Researcher: A tyrosine on a helix, next to a loop and strand rich in acidic residues, marks this site on an FeS cluster biogenesis domain-containing protein from Kyrpidia.

The target is: MTVSPEARRYILDLARAEERPWHGVRLQVIPGCGGLRFILSLDDPRPGDTEITASELTILADPFSATFLDELVVDYSAEEDDLTFRHPDSFGSSC

The starting nanobody, numbered sequentially along its chain, is: QVQLQESGGGLVQPGGSLRLSCAASGTKQGLLFAGWYRQAPGKERELVASIRGRGDTKYAESVEGRFTISRDNVKNTLYLQMNSLKPEDTAMYYCRDHLSQSWGQGTQVTVSS

Here is the predicted structure of the unmutated complex.
Amino acid sequence: MTVSPEARRYILDLARAEERPWHGVRLQVIPGCGGLRFILSLDDPRPGDTEITASELTILADPFSATFLDELVVDYSAEEDDLTFRHPDSFGSSC
Amino acid sequence: QVQLQESGGGLVQPGGSLRLSCAASGTKQGLLFAGWYRQAPGKERELVASIRGRGDTKYAESVEGRFTISRDNVKNTLYLQMNSLKPEDTAMYYCRDHLSQSWGQGTQVTVSS
Repeated sequence: MTVSPEARRYILDLARAEERPWHGVRLQVIPGCGGLRFILSLDDPRPGDTEITASELTILADPFSATFLDELVVDYSAEEDDLTFRHPDSFGSSC
Repeated sequence: QVQLQESGGGLVQPGGSLRLSCAASGTKQGLLFAGWYRQAPGKERELVASIRGRGDTKYAESVEGRFTISRDNVKNTLYLQMNSLKPEDTAMYYCRDHLSQSWGQGTQVTVSS
């Protein structure tokens, strides 16, 4: 899993806004009609989670989502003010 | 599942005002990182305005000073106040929740003299 410095900064801005306690950044992968959708949230570990470190971020994933982590590239678009996700099996964000 | 519903679009004369709303449900952190995007016929979708969790905002150069993005964290609702509307603001306006990659269905804004 690759997280660019800009993407890391974007995610840390999220963490600074969260008042509830949390352990890591949960990545959830949802299959969709156009490919894969990637959902980020702040969460605590759950039974069966994979926990990894990427760019000094603690990443949490359920067993299904964890199968995508090795090839996942997370970057940031200044033009869109949004994260971008790239994976060999991803075709787009919507139908 | 995150669901986003836009409202407040319509037909307006140049120089007029509209306020768009985006009601969100199913979010864990609410609309902490969210934005408004627009797509005019024959053009690519573009960022109009965005807001981050601490309230920091960003605007497209073409709308700065005329549009204001805001958020109500209690209602989980994102707003776009559009003042001094121009014909070139005519587009379908979309709400996006950045964390879930969710889009609304869009609301049409038409500025016609």

Modeller: All structures and binding effects here are computed, not measured. Each trial changes the binder and is compared with the best design so far.

Researcher: What does Phe33Arg do? This CDR1 ring packs against the target's helical Tyr10, Asp13 and Leu14.

Modeller: It scores below the start, with no reliable pose. That largely hydrophobic patch probably suits a ring better than a flexible, charged chain.

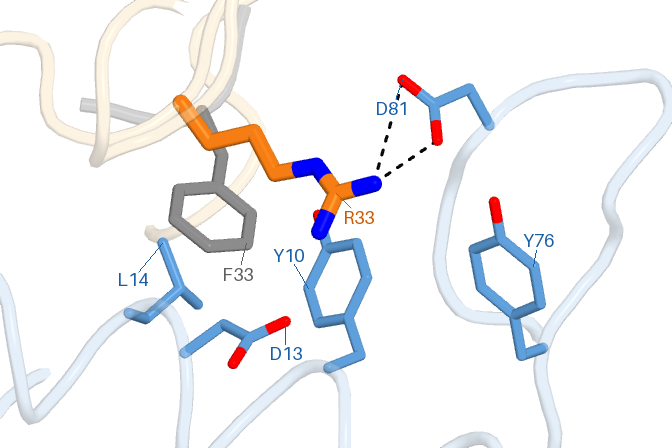
Phe33Arg near target Tyr10, Asp13 and Leu14, with the old side chain gray, the new one orange and target residues blue. These views use one predicted model apiece and draw its polar contacts as dashes; the text counts only contacts that most of the models share.

Researcher: And Lys58Met, in CDR2? The lysine hydrogen-bonds to the backbone of target Ala78 and rests against Asp81.

Modeller: The change is predicted to impair binding, and the pose becomes uncertain. Methionine offers neither that hydrogen bond nor a positive charge beside the acidic loop, which may be why.

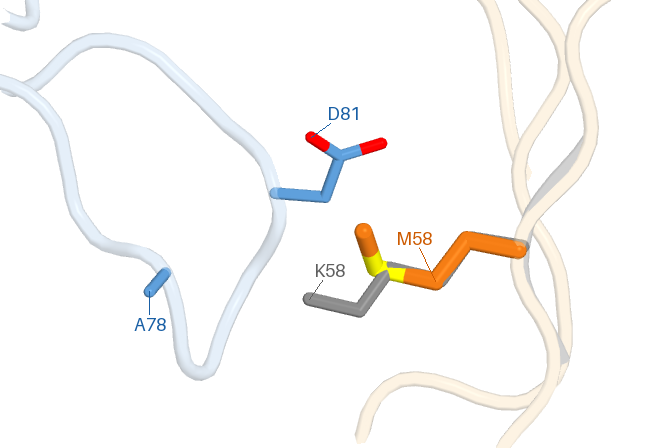
Lys58Met beside target Ala78 and Asp81.

Researcher: Take Leu32Ala with Phe33Tyr. Both original residues touch target Leu14, and the ring also meets Tyr10 and Asp13.

Modeller: The pair scores below the start. Tyrosine keeps the ring's contacts and adds a hydrogen bond to target Leu14's backbone, but alanine hardly reaches Leu14, and binder Gln101 leaves target Arg37. Lost packing may outweigh the new bond.

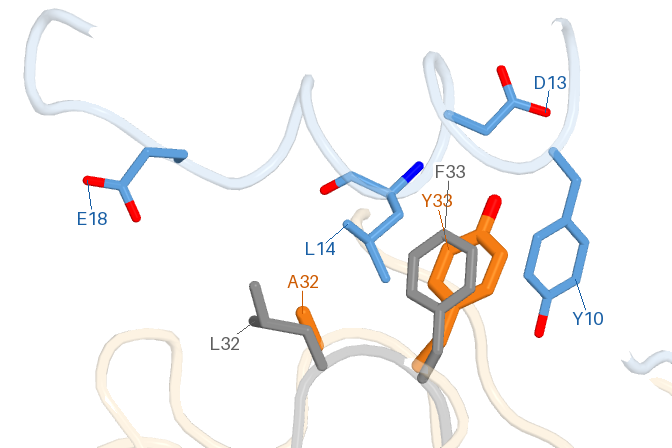
Leu32Ala and Phe33Tyr near target Tyr10, Asp13 and Leu14.

Researcher: What about His98Asn and Gln101Trp, in CDR3? The histidine hydrogen-bonds to target Tyr10 and Asp81's backbone and touches Asp82. The glutamine lies against target Arg37, Phe38 and Phe85, bonding to Phe38's backbone.

Modeller: Together they score far below the start, without a dependable pose. Asparagine may be too short or tryptophan too bulky; the effects can't be separated.

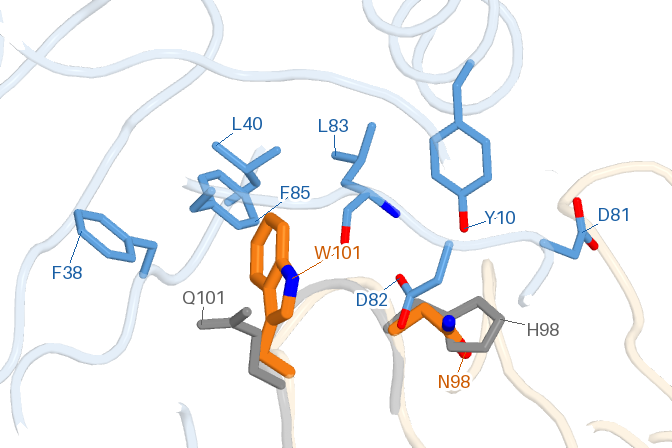
His98Asn and Gln101Trp overlaid on the earlier pose, near target Tyr10, Phe38, Asp81 and Phe85.

Researcher: Consider Ser50Phe with Gly53Asp, in CDR2. The serine hydrogen-bonds to target Asp81, and the glycine grazes Ala17.

Modeller: These are predicted to impair binding greatly, leaving the placement unresolved. Phenylalanine may crowd an acid it cannot hydrogen-bond to, while aspartate adds negative charge near an acidic site.

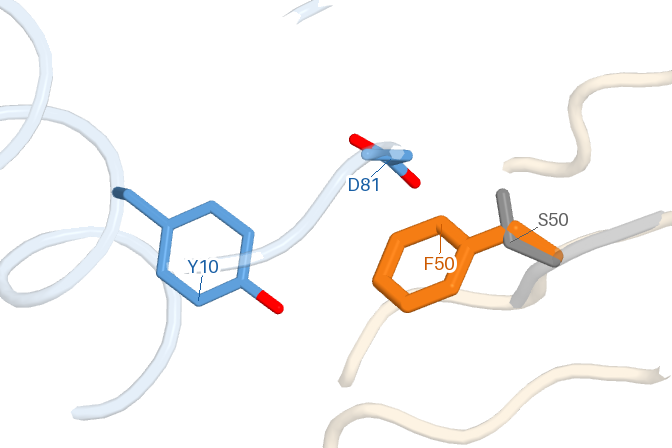
Ser50Phe overlaid on the earlier pose, beside target Tyr10 and Asp81.

Researcher: How do Leu99Tyr and Ser100Ala fare? The leucine contacts target Leu14 and pairs backbone to backbone with Leu40. The serine touches Ile39 on that strand.

Modeller: This variant falls far below the start in score and has no trustworthy pose. A larger ring could disturb the backbone pairing, though the alanine may contribute.

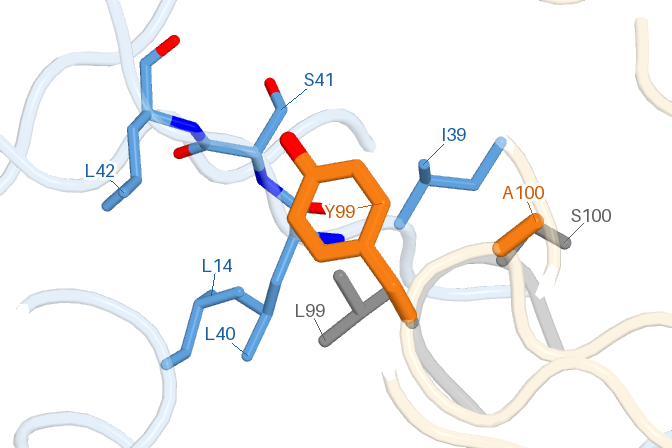
Leu99Tyr and Ser100Ala overlaid on the earlier pose, near target Leu14, Ile39 and Leu40.

Researcher: And Arg96Gly? This CDR3 arginine forms a salt bridge with target Asp82.

Modeller: That one change is predicted to impair binding severely, and no firm pose emerges. Glycine removes the charge pair and may also loosen the loop.

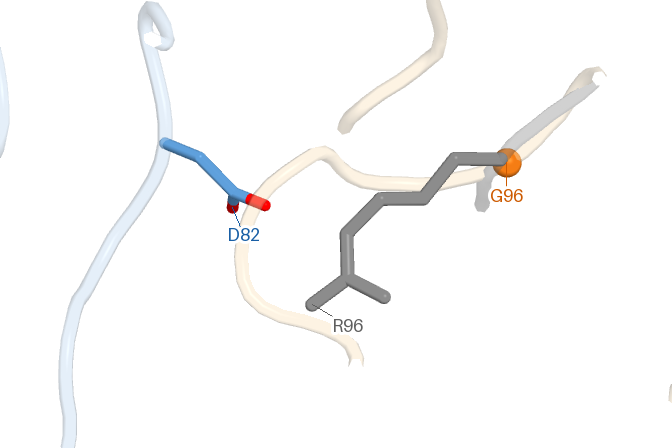
Arg96Gly overlaid on the earlier pose, opposite target Asp82.

Researcher: What of Arg52Tyr with Lys58Asp? The arginine rests on target Tyr10, forms salt bridges with Asp13 and Asp81, and hydrogen-bonds to Tyr76. The lysine meets target Ala78 and Asp81.

Modeller: They score far below the start, and the pose is unreliable. Removing two positive charges and adding a negative one plausibly clashes with this acidic surface.

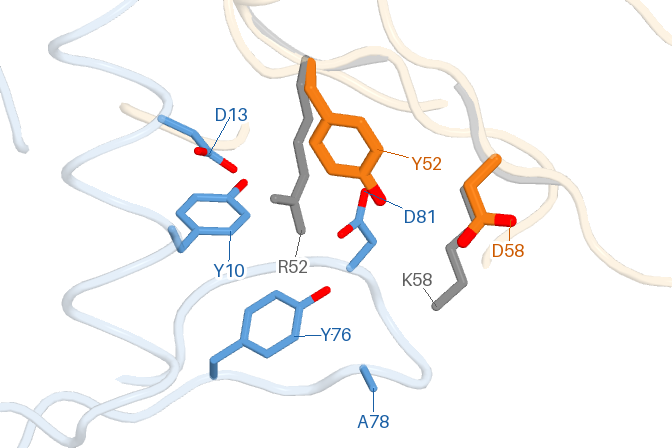
Arg52Tyr and Lys58Asp overlaid on the earlier pose, near target Tyr10, Asp13, Tyr76 and Asp81.

Researcher: Take Phe33His with Arg54Met. The phenylalanine sits on target Tyr10, Asp13 and Leu14, while the CDR2 arginine only brushes Arg16 and Ala17.

Modeller: The pair is predicted to improve binding greatly and becomes the best design so far. Histidine stays on target Tyr10 and Leu14 and hydrogen-bonds to Leu14's backbone. Methionine settles against target Arg16 and Ala17, perhaps because like charges no longer meet. Binder Leu32 and Leu99 gain packing too, although His98 loses its bond to target Tyr10. Neither change can take sole credit.

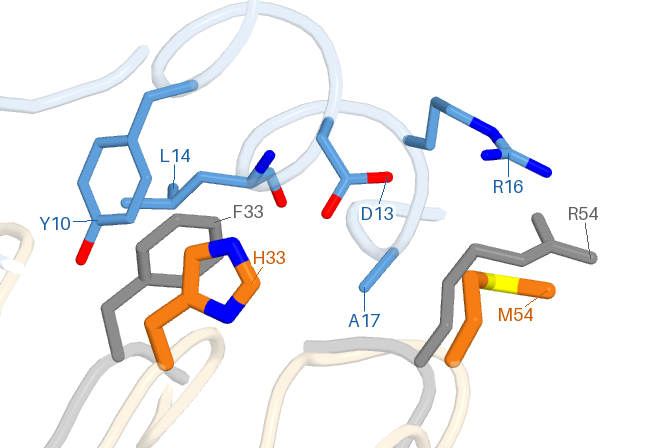
Phe33His and Arg54Met near target Tyr10, Leu14, Arg16 and Ala17.

Researcher: On that design, what about Gly53Val and Arg96His? The glycine skims target Ala17, and the arginine pairs with Asp82.

Modeller: They score far below it. Valine packs against target Ala17 and histidine hydrogen-bonds to Asp82, but the salt bridge goes, as do binder Lys28's links to target Arg20 and Asp43. A mostly neutral histidine is probably a poor substitute for arginine's charge, though valine may also strain its loop.

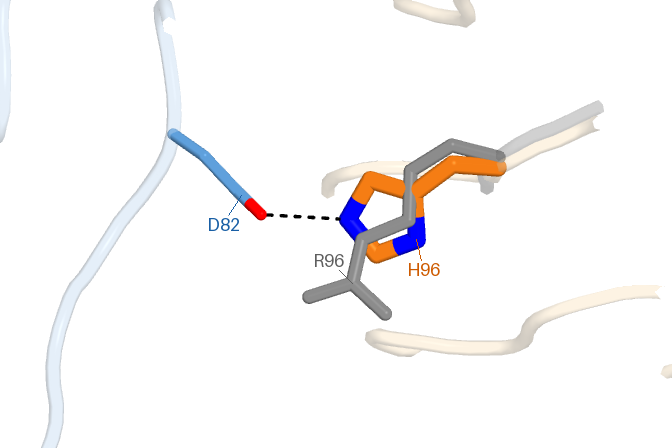
Arg96His beside target Asp82.

Researcher: And Gln29Asn, in CDR1? The glutamine lies against target Leu42 and hydrogen-bonds to its backbone.

Modeller: It is predicted to impair binding sharply. Asparagine loses target Leu42 and only grazes Glu18 and Arg20, while binder Lys28 loses its bond to Arg20. The shorter amide seems unable to reach from this loop arrangement.

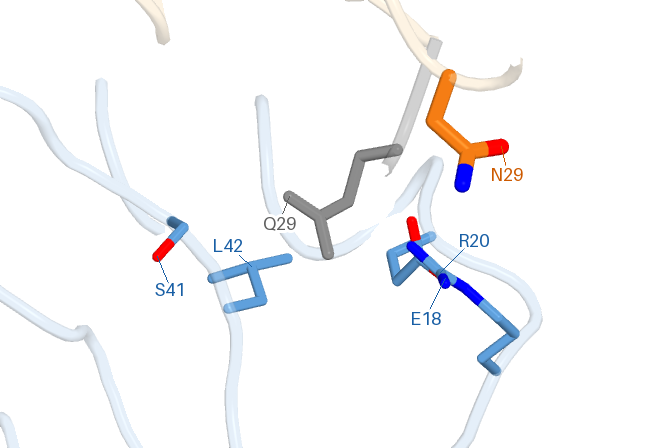
Gln29Asn among target Glu18, Arg20, Ser41 and Leu42.

Researcher: Consider Lys28Ile with His98Lys. The CDR1 lysine has a backbone hydrogen bond with target Arg20 and a salt bridge with Asp43, but sits near positive Arg46. The histidine touches target Tyr10 and Asp82 and bonds to Asp81's backbone.

Modeller: This scores above the best design so far, and both changes are kept. Isoleucine makes no lasting contact, while the new lysine hydrogen-bonds to the backbones of target Glu80 and Asp81 and rests on Asp82. Positive charge probably suits that acidic stretch, and relief of repulsion from target Arg46 may help.

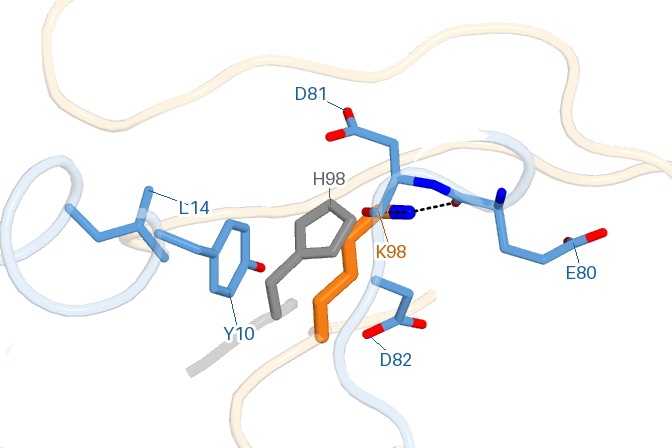
His98Lys near target Tyr10, Glu80, Asp81 and Asp82.

Researcher: What does Ser50Arg do? The serine still hydrogen-bonds to target Asp81.

Modeller: It scores below the best design so far. Arginine gains a salt bridge with target Asp81, but binder Arg96 loses its own with Asp82, and binder Lys58 leaves Asp81. A large side chain here may displace neighbours already serving those acids.

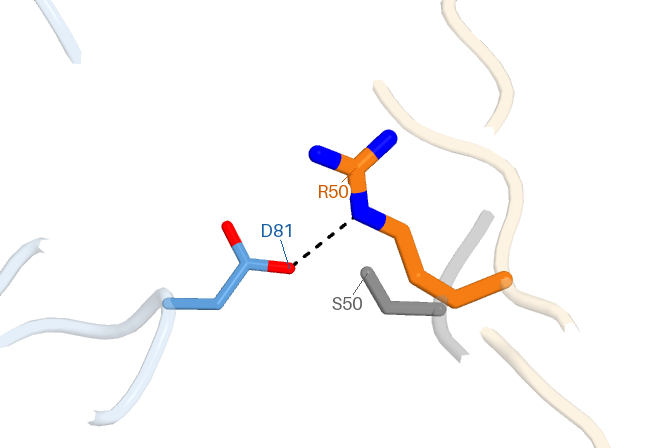
Ser50Arg beside target Asp81.

Researcher: What about Gln29Asn with binder Ile28 and Lys98 in place? The glutamine still touches target Leu42 and bonds to its backbone.

Modeller: Here it is predicted to improve binding, and it is carried forward. Asparagine keeps that backbone bond and nestles against target Glu18, Ser41 and Leu42, while binder Ile28 now meets Ser41. The same change has opposite outcomes in two backgrounds, perhaps because replacing the neighbouring lysine lets CDR1 sit differently.

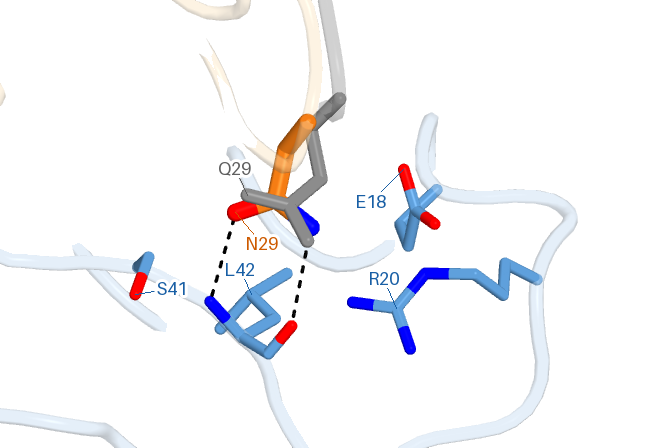
Gln29Asn near target Glu18, Ser41 and Leu42.

Researcher: And Ile28Arg with Gly53Ile? The isoleucine rests on target Ser41, and the glycine scarcely meets Ala17.

Modeller: The result scores far below the best design so far, with no settled pose. Arginine may be repelled by target Arg46, or the binder's CDR2 may need glycine's flexibility.

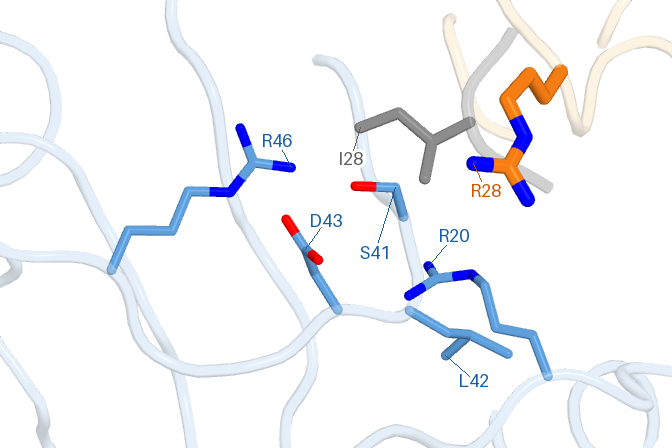
Ile28Arg overlaid on the earlier pose, near target Ser41, Asp43 and Arg46.

Researcher: How about Asn29Tyr and Leu32Trp? The asparagine contacts target Glu18, Ser41 and Leu42, and the leucine touches Ala17 and Leu42.

Modeller: A large impairment of binding is predicted, and the pose is doubtful. Two big rings probably overfill the space between the target's helix and strand.

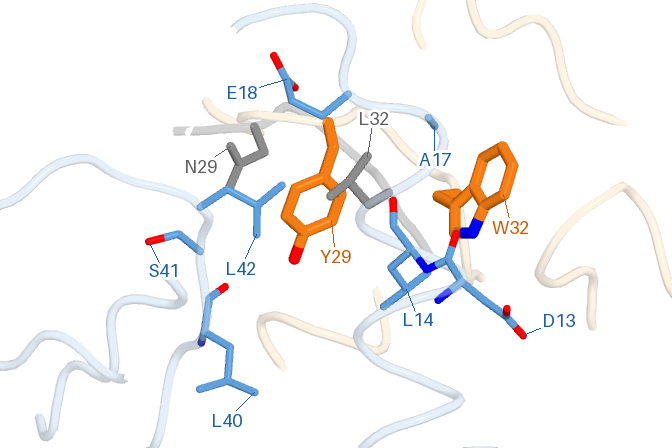
Asn29Tyr and Leu32Trp near target Ala17, Glu18, Ser41 and Leu42.

Researcher: Take Ile28Val with Asn29Val. Both current residues touch target Ser41, and the asparagine also meets Glu18 and bonds to Leu42's backbone.

Modeller: They score far below the best design so far. Binder Val28 still touches target Ser41, but Val29 holds no stable contact, suggesting that the lost amide matters more.

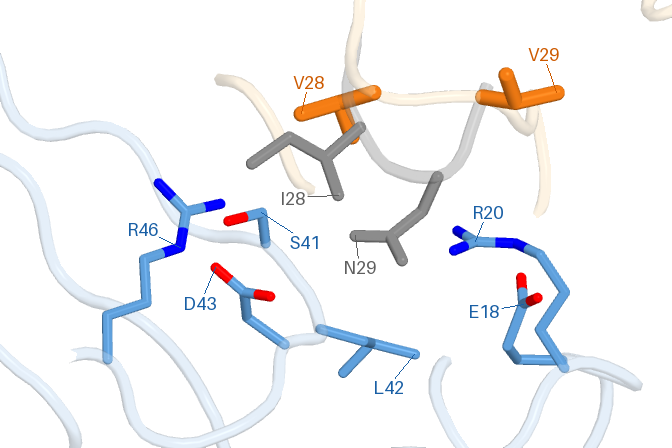
Ile28Val and Asn29Val near target Glu18, Ser41 and Leu42.

Researcher: Which design is best overall?

Modeller: The one carrying Lys28Ile, Gln29Asn, Phe33His, Arg54Met and His98Lys. It scores far above the start, and its interface is predicted with confidence.

Its sequence is: QVQLQESGGGLVQPGGSLRLSCAASGTINGLLHAGWYRQAPGKERELVASIRGMGDTKYAESVEGRFTISRDNVKNTLYLQMNSLKPEDTAMYYCRDKLSQSWGQGTQVTVSS

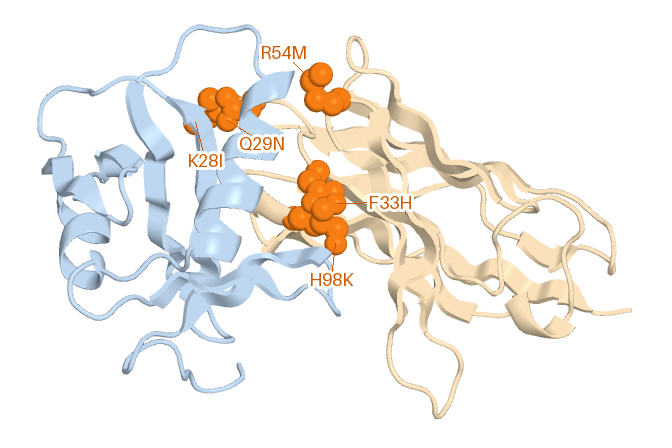
The final complex, with the target pale blue, the binder pale orange and side chains that differ from the start as orange spheres.

Researcher: What does this target want from a binder?

Modeller: The predictions favor positive side chains at binder positions 52, 96 and 98, facing the target's acidic Glu80, Asp81 and Asp82. Along the target's helix, they favor a compact polar ring at binder 33 against Tyr10 and Leu14, with leucine at 32 and methionine at 54 around Ala17. The target's strand is held by binder Leu99 pairing with Leu40, Gln101 bonding to Phe38, and an amide at 29 reaching Leu42's backbone, its preferred length depending on the rest of the design.

The predictions disfavor removing the charge at binder 58 or 96 and enlarging Ser50, even to gain a salt bridge. On the weaker evidence of paired changes, they also disfavor replacing Gly53, positive charge at 28, and bulky rings at 29, 32, 99 or 101.